A tryptophan sat in a loop at one edge of the binding site on the target, a YdhG-like domain-containing protein from Sphaerobacteraceae. From there the site ran across several strands, rich in aromatic and amide side chains, to an acidic loop. An 86-residue helical minibinder lay over this surface. All structures and effects on binding described here were predicted rather than measured, and may be mistaken.

The target sequence was: MTGSTKVETSESAGLEELKALRARMLPMFEAVAQEYASRVEPGYPIVFDSVEEGGYFGIHLDPGYGLYIMTDGESVFAQINIIGWRTDVRSSASKEKFAALPFEGVRPVSSRMSDNQLRNLIAELLSYWNTQPLLMNQTDS

The starting binder sequence was: HLSLRERALNFLIRFGKATVGGFSHFLKIEKGYSEERVEEIKEELEEKVEELVKEVLKKYDVDEFEKIHKDVNEQIEELFEEVLNQ

Co-folded model of the target and the binder:
């Protein structure tokens, strides 16, 4: 095991906590993906795991709405990603939805949170998703 | 211990790269780009994102997260639009 020294440039506390959270949260994201599968575009939702490669994992419900679990090197955060390469994400409904997100959709996440707390956080952060608010609201409201 | 600025840099670069990853998937699935072209675009965008995050962090106090996040998102959207419009 002497070769591990070349990859020990920085084992940050945030990265270690991110790995612990991944083990618990990826199955939660897979369950969410199955739940949302009939409500989203073909090819979505996508659950992704890039922890070793880039220090993040998460889910995209569609091209313009994702939830990333990431580290800043010290702590772990859940980040809502709303990127407007689709005009429907940048519509008036999207602007109201974005304005309702606290602190640009960033929430602290800790491995000390229970599985129920983690599931509730995911549900809360994904509740701001509204890809076609006039049409989709009639099914979940 | 990481400074607040170092933590912001790490977070925003990872956010930007994750966002590029999502866009790369969109190019492949919805626009039908080849895997080779997607990988080319992804690598170029990741470099540009890292540079723009560093420049944005110079423009603001680190506790102006909302302004930093908006500026980063706007520049990322411009990069994506350039790819889509050639």
């Amino acid at each position: 095991m002497t070769g591990s020294t070349k990859v020990e440039t920085s084992e940050s506390a945030g990265l270690e906590e991110l790995k612990a959270l991944r083990a618990r949260m990826l199955p939660m994201f897979e369950a969410v993906a199955q739940e949302y599968a009939s409500r989203v575009e073909p090819g979505y939702p996508i659950v992704f795991d890039s922890v070793e490669e880039g220090g993040y994992f998460g889910i995209h419900l569609d091209p313009g709405y994702g939830l990333y679990i990431m580290t800043d090197g010290e702590s772990v955060f859940a980040q809502i990603n709303i990127i407007g390469w689709r005009t429907d994400v940048r519509s008036s409904a999207s602007k109201e939805k974005f304005a309702a997100l606290p602190f640009e959709g960033v929430r602290p996440v800790s491995s000390r949170m229970s599985d129920n707390q983690l599931r509730n956080l995911i549900a809360e952060l994904l509740s701001y998703w509204n890809t076609q608010p006039l049409l989709m609201n009639q099914t979940d409201s | 211990h990481l400074s607040l600025r170092e933590r912001a840099l790490n977070f925003l670069i990872r956010f930007g790269k994750a966002t590029v990853g999502g866009f790369s998937h969109f190019l492949k699935i919805e626009k039908g780009y080849s895997e080779e072209r997607v990988e080319e675009i992804k690598e170029e965008l990741e470099e540009k994102v890292e540079e723009l995050v560093k420049e944005v962090l110079k423009k603001y106090d680190v506790d102006e997260f909302e302004k930093i996040h908006k500026d980063v998102n706007e520049q990322i959207e411009e990069l994506f639009e350039e790819v889509l419009n050639q």

The binder's first helix made most of the contacts, reaching from the target's D72 and E74 to its W85, while the third helix lay near the target's I83. Each design carried one or more mutations in the binder and was compared with the parent, the best design up to that point.

The first design carried F26Y, at a first-helix phenylalanine that lay against the target's P63 and W85. The mutation was predicted to improve binding, and this design became the parent. The tyrosine stayed on W85 and reached the target's R86, while the binder's H69 met the target's F98. A ring with a polar tip may suit this partly polar edge, although the hydroxyl showed no hydrogen bond to explain the gain.

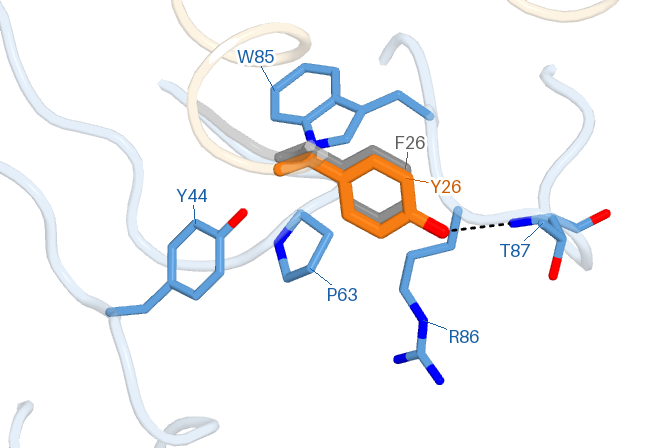
F26Y near the target's P63, W85 and R86, with the old side chain in gray, the new one in orange and target residues in blue. In every panel, a dashed line is a polar contact in that particular model; the text counts only contacts that most of the models share.

E6R, F15W and K31E came together in the first helix. E6 and K31 had no steady partners, whereas F15 rested on the target's Y68, M70, Q79, N81 and I83. In our computational screen, the combination was predicted to weaken binding greatly. The tryptophan lost Y68 and I83, R6 found no partner, and E31 only grazed the target's T87. The larger ring may have fitted poorly, but its effect could not be separated from the two charge changes.

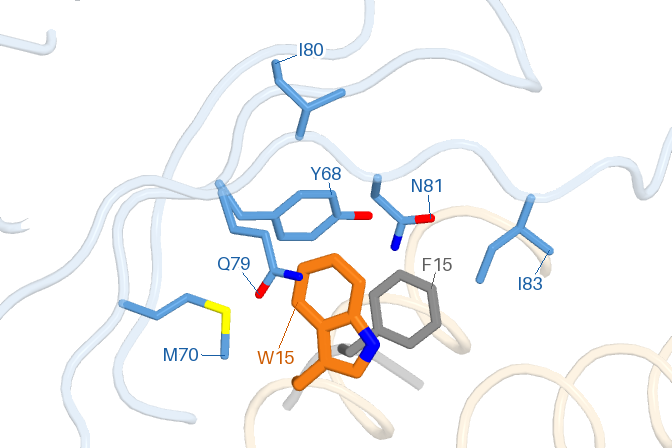
F15W among the target's Y68, M70, Q79, N81 and I83.

L84T replaced a third-helix leucine that leaned on the target's T87. For this variant, the modelled interface bound much worse. Threonine scarcely reached T87, and the binder's distant R14 and F15 also lost contacts. A short, β-branched residue is less suited to a helix and may have shifted the binder's seating, though so small a local contact hardly explained so large a loss.

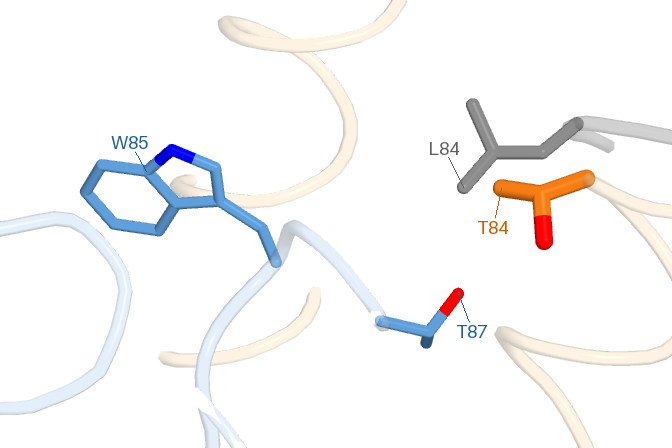
L84T beside the target's W85 and T87.

N73K altered a third-helix asparagine that touched the target's I83. It seemed from the prediction that this mutation was favorable to binding, and it joined F26Y in the parent. The lysine kept I83, reached the target's F98 and hydrogen-bonded to the backbone of its I82. Lysine's long hydrocarbon stem can lie along nonpolar groups while its amine finds an oxygen, which plausibly accounted for the gain.

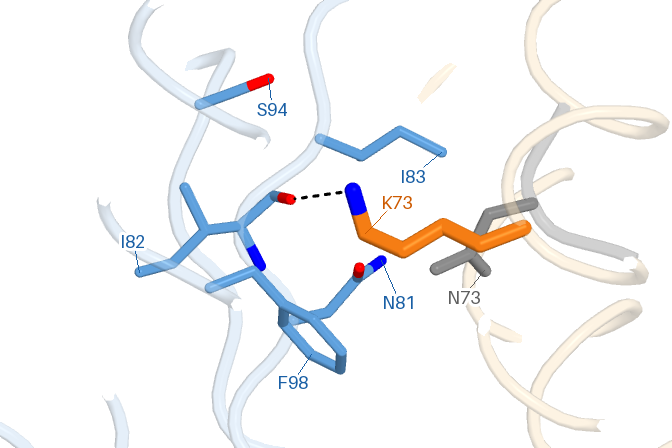
N73K near the target's I82, I83 and F98.

The next design combined R14N, A18Y and G22M along the first helix. R14 had formed a salt bridge with the target's E11 and hydrogen bonds to the backbone of its G54 and T71. A18 sat against the target's Y56 and Y68, and G22 brushed its H60 and W85. Together the mutations were expected to impair binding severely. N14 kept only the T71 bond, while Y18 and M22 made many new contacts, both reaching the target's H60 and N81. More contact was evidently no guarantee of a better fit. The added bulk may have crowded the helix, though no single mutation could be blamed.

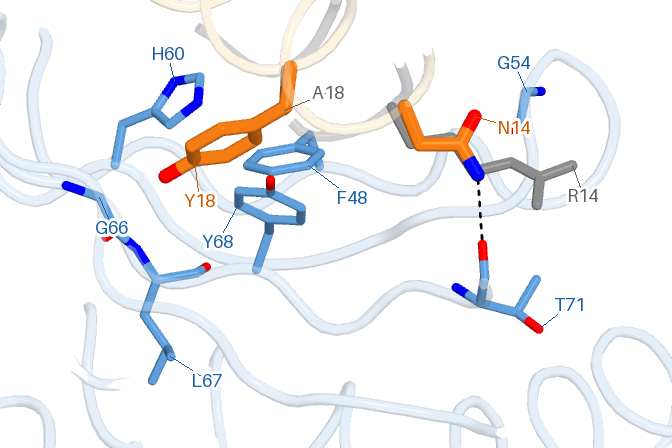
R14N and A18Y with the target's F48, G54, H60, Y68 and T71.

N10S, F23Y and I29Y also lay in the first helix. N10 had hydrogen-bonded to the backbone of the target's D72, F23 touched its W85, and I29 its G43. The screen predicted far weaker binding. The binder could not be placed reliably, so its new contacts were unknown. Serine may have been too short for the backbone bond, but either tyrosine could also have been responsible.

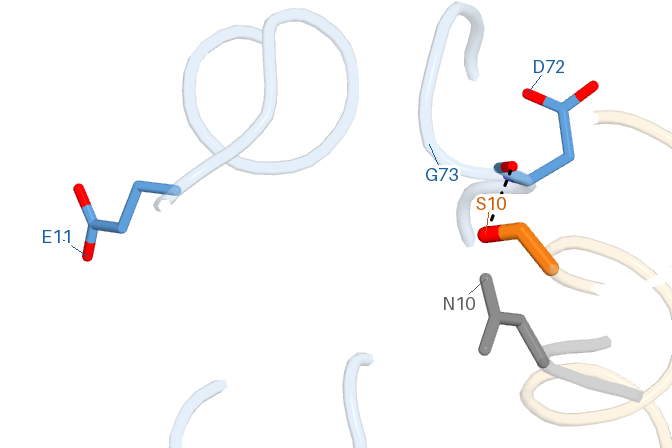
N10S near the target's E11, D72 and G73.

F11N, R14V and E77M spanned both contact helices. F11 had nestled among the target's M70, D72, F77, Q79 and V106, R14 made its salt bridge and backbone bonds, and E77 touched the target's I83. The resulting interface was computed to bind much worse. N11 only skimmed the ring's former partners, V14 retained the target's Y56 and M70 without any polar bonds, and M77 met its I83 and G84. Losing both aromatic packing and hydrogen bonds was a likely cause.

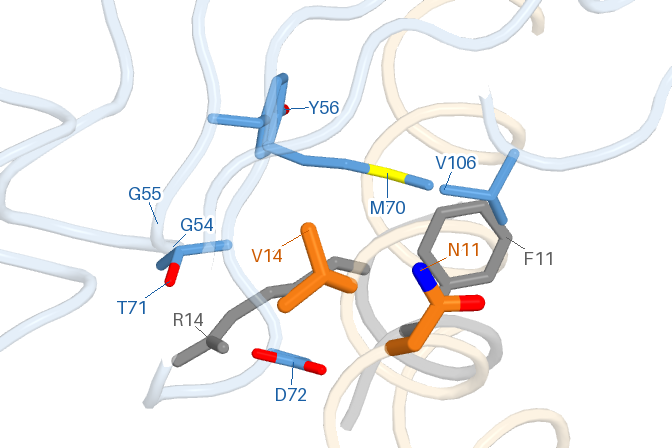
R14V and F11N with the target's G54, Y56, M70, T71, D72 and V106.

A18P changed only the alanine lying against the target's Y56 and Y68. In the model, it seemed strongly unfavorable to binding, and no dependable arrangement of the complex emerged. Proline lacks the amide hydrogen that a helix needs, so it may have distorted the backbone at a point of close approach.

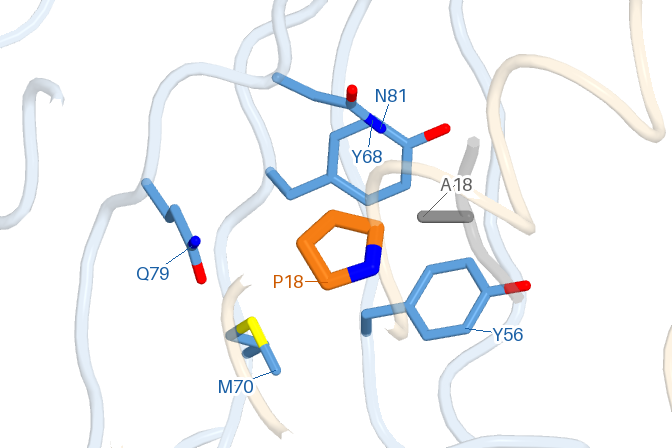
A18P beside the target's Y56, Y68 and M70.

A18K put a residue well suited to helices against the same two tyrosines. It was predicted to impair binding greatly, and the binder's position was again uncertain. The space that held a methyl group may have had no room for a long, charged side chain.

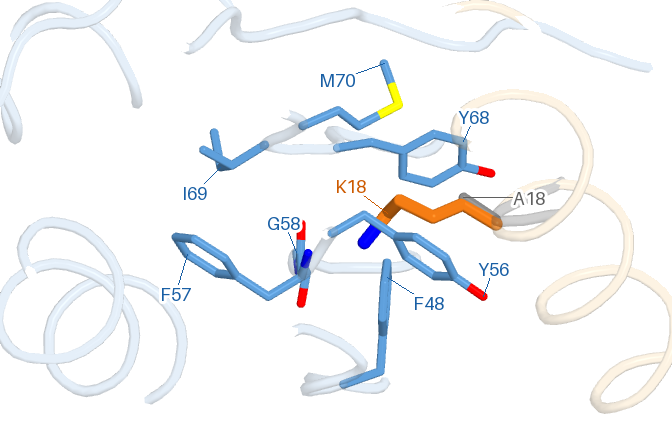
A18K, laid onto the parent's pose, near the target's F48, Y56, Y68 and M70.

E81Y replaced a third-helix glutamate that made only glancing contact with the target's T87. In the screen, it was predicted to leave binding about unchanged, and it was not kept. The tyrosine lay against the target's W85 and hydrogen-bonded to the backbone of its G84. Such contacts at the rim may have been worth little more than the contacts with water that they replaced.

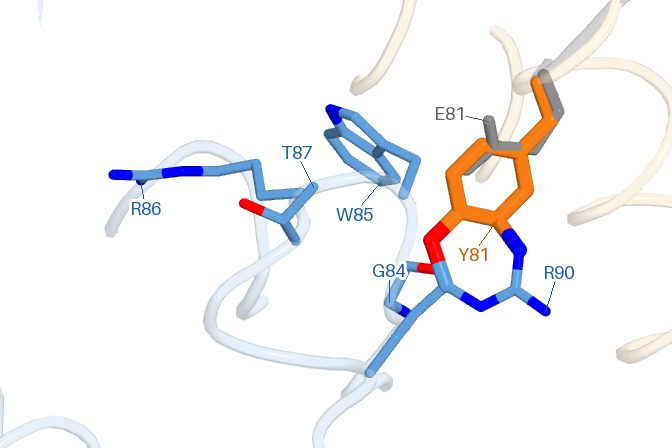
E81Y near the target's G84, W85 and T87.

R7W removed a first-helix arginine that lay against the target's D72 and E74 and formed salt bridges with both. For this variant, predicted binding was far worse, and the complex had no well-defined geometry. An indole offers broad surface but no positive charge, so the two carboxylates were presumably left without a partner.

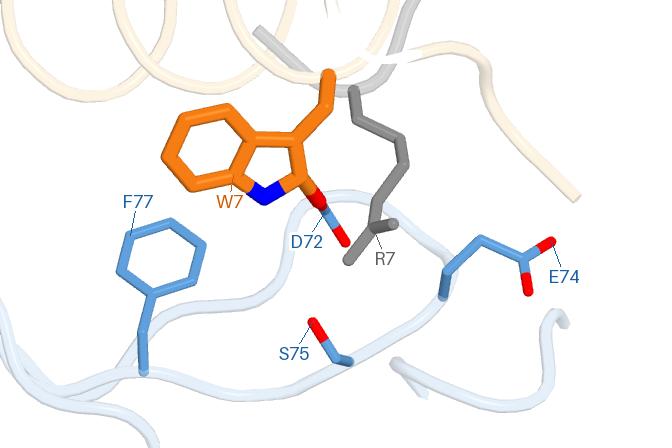
R7W beside the target's D72, E74 and F77.

R7F exchanged the same salt-bridging arginine for a smaller ring. It too seemed, by computation, highly unfavorable to binding, with no trustworthy placement of the binder. That two rings of different size fared alike pointed to the lost charge pairing as the likelier cause.

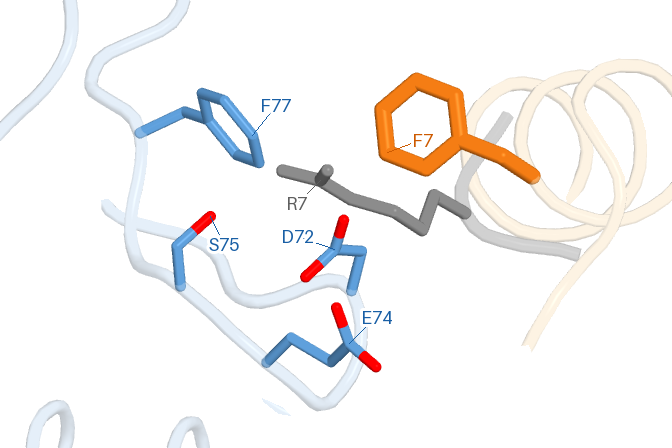
R7F beside the target's D72, E74 and F77.

H25N altered a first-helix histidine in contact with the target's I46. It made little difference to predicted binding, and the parent was retained. Asparagine still touched I46, which suggested that this modest contact did not require a ring.

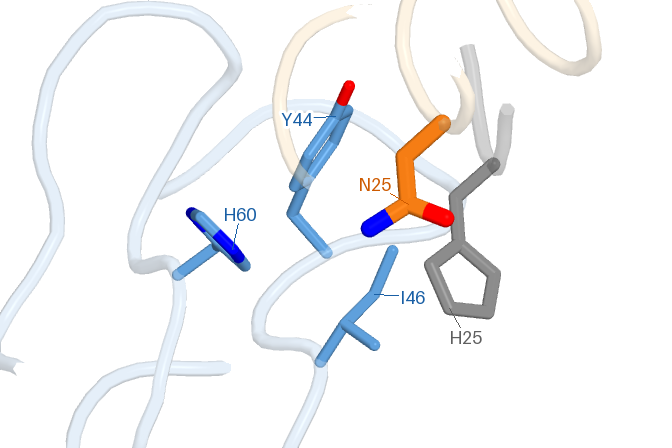
H25N near the target's Y44, I46 and H60.

R7M, H69D and E81Q followed. R7 had paired with the acidic loop, H69 in the third helix hydrogen-bonded to the target's Q79 and touched its F98, and E81 grazed its T87. The screen predicted a large loss of binding and gave no reliable structure of the complex. Methionine's lack of charge fitted the earlier results at position 7, although the aspartate or glutamine may have contributed.

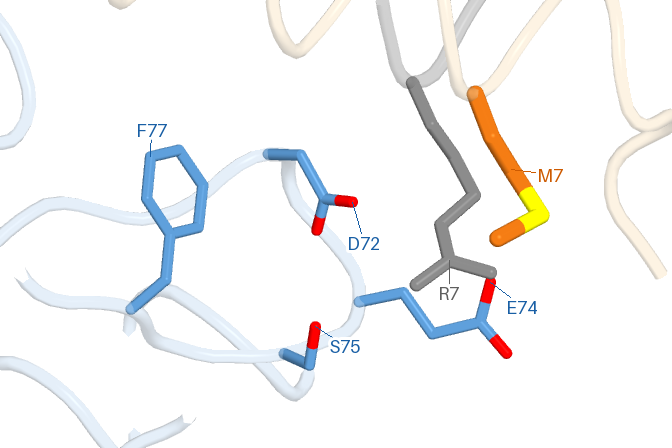
R7M near the target's D72, E74 and S75.

L2A, F11T and I29M were then combined. L2, in the binder's opening loop, had touched the target's G73, F11 covered the patch around its M70, F77 and V106, and I29 met its G43. The variant was expected to bind much worse, and where it would sit was unclear. Threonine could hardly cover the area of a phenyl ring, making F11T a reasonable but unproven suspect.

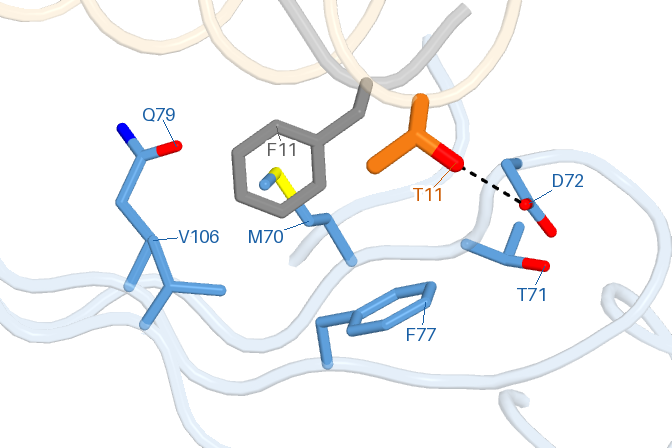
F11T among the target's M70, F77, Q79 and V106.

R7L, R14M and E77T replaced the arginine at the acidic loop, the arginine bonded to the target's E11, G54 and T71, and the glutamate beside its I83. The set seemed very unfavorable to predicted binding, and no credible complex was obtained. Leucine and methionine can reproduce some of arginine's nonpolar contact but not its polar bonds, and that loss may have been decisive.

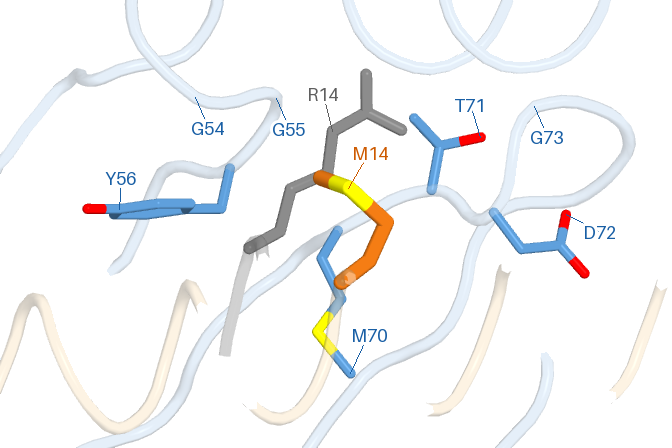
R14M near the target's G54, Y56, M70 and T71.

Another design brought together L2Q, A18S and E30D. L2 had touched the target's G73, A18 its Y56 and Y68, and E30 in the first helix lay close to the like charge of its E41. These mutations were computed to impair binding markedly, and the binder's position was left unresolved. Even a small hydroxyl may have been unwelcome against the two tyrosines, but the serine was not tested alone.

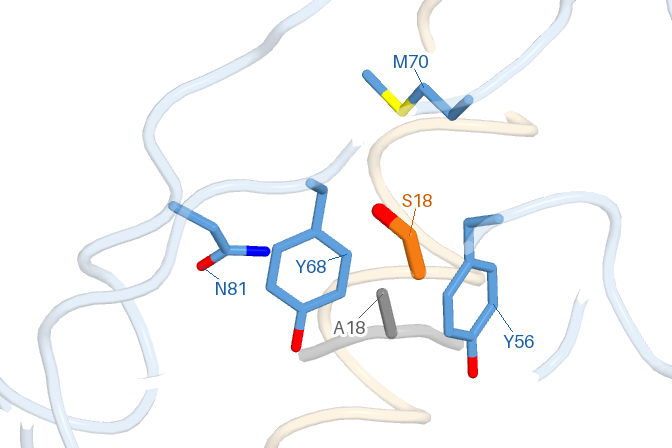
A18S beside the target's Y56, Y68 and M70.

F11Y was combined with R14N and H25N. F11 had occupied the patch around the target's M70, F77 and V106, R14 bonded to its E11, G54 and T71, and H25 touched its I46. In our computational screen, the three were predicted to strengthen binding, and all were carried into the new parent. Y11 kept the nonpolar contacts and added a hydrogen bond to the target's Q79. N14 gave up the salt bridge but bonded to the backbone of the target's G55 and T71, and N25 stayed on I46. The binder's K73 also gained a hydrogen bond to the target's N81.

Adding polar bonds while preserving the ring may have produced the gain, although neither F11Y nor R14N was isolated and H25N alone had appeared neutral. The result also suggested that the earlier design containing R14N had suffered mainly from its bulky companions, A18Y and G22M.

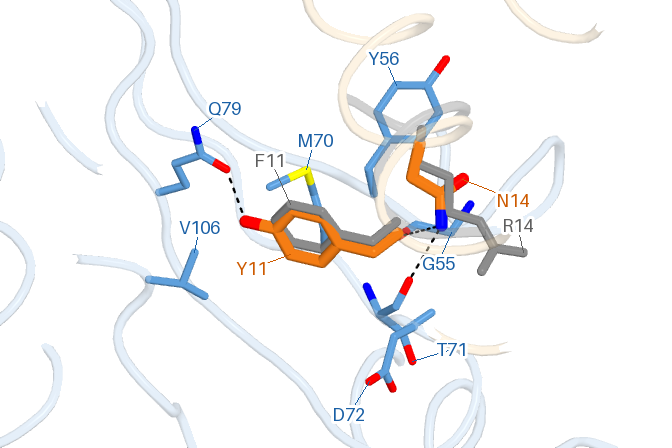
R14N and F11Y with the target's G55, M70, T71, Q79 and V106.

R7Q, Y11E and F15I changed three successive turns of the first helix. R7 had paired with the target's D72 and E74, Y11 covered its M70, F77 and V106 while bonding to Q79, and F15 rested on its Y68, M70, Q79 and N81. For this variant, the modelled interface bound far worse and had no dependable geometry. The mutations removed a positive charge and two rings and introduced a negative charge near D72, any of which could have contributed.

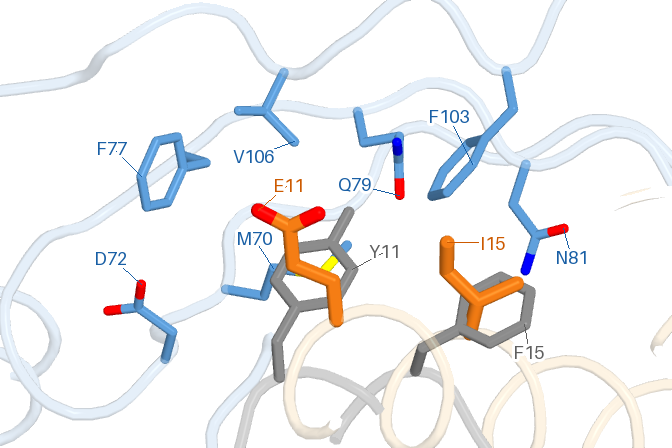
Y11E and F15I near the target's M70, D72, F77, Q79 and N81.

The best design overall therefore carried F11Y, R14N, H25N, F26Y and N73K. It was predicted to bind far better than the starting binder, with a confidently modelled interface.

Its sequence was: HLSLRERALNYLINFGKATVGGFSNYLKIEKGYSEERVEEIKEELEEKVEELVKEVLKKYDVDEFEKIHKDVKEQIEELFEEVLNQ

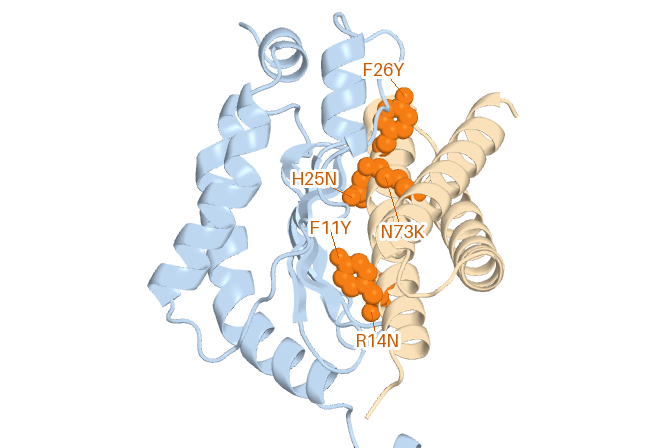
The whole final complex, with the target in pale blue, the binder in pale orange and the side chains that differ from the start as orange spheres.

The predictions favored a binder whose first helix matched each part of the site in turn. They called for arginine at position 7 against the target's D72 and E74, and for alanine at 18 against its Y56 and Y68. Evidence from combined mutations supported an aromatic ring at 11, with tyrosine able to bond to the target's Q79, and phenylalanine at 15 over its M70. It also supported side chains at 10 and 14 that could hydrogen-bond to the target's backbone: asparagine at 10, and asparagine or arginine at 14.

Toward the other end of the site, the predictions preferred tyrosine at binder position 26 beside the target's W85, lysine at 73 reaching its N81 and I82, and leucine over threonine at 84. Positions 25 and 81 tolerated the single mutations tried there. The changes to avoid were removing the charge at 7, placing bulk or proline at 18, and giving up the ring at 11, since every design that did one of these was predicted to bind far worse.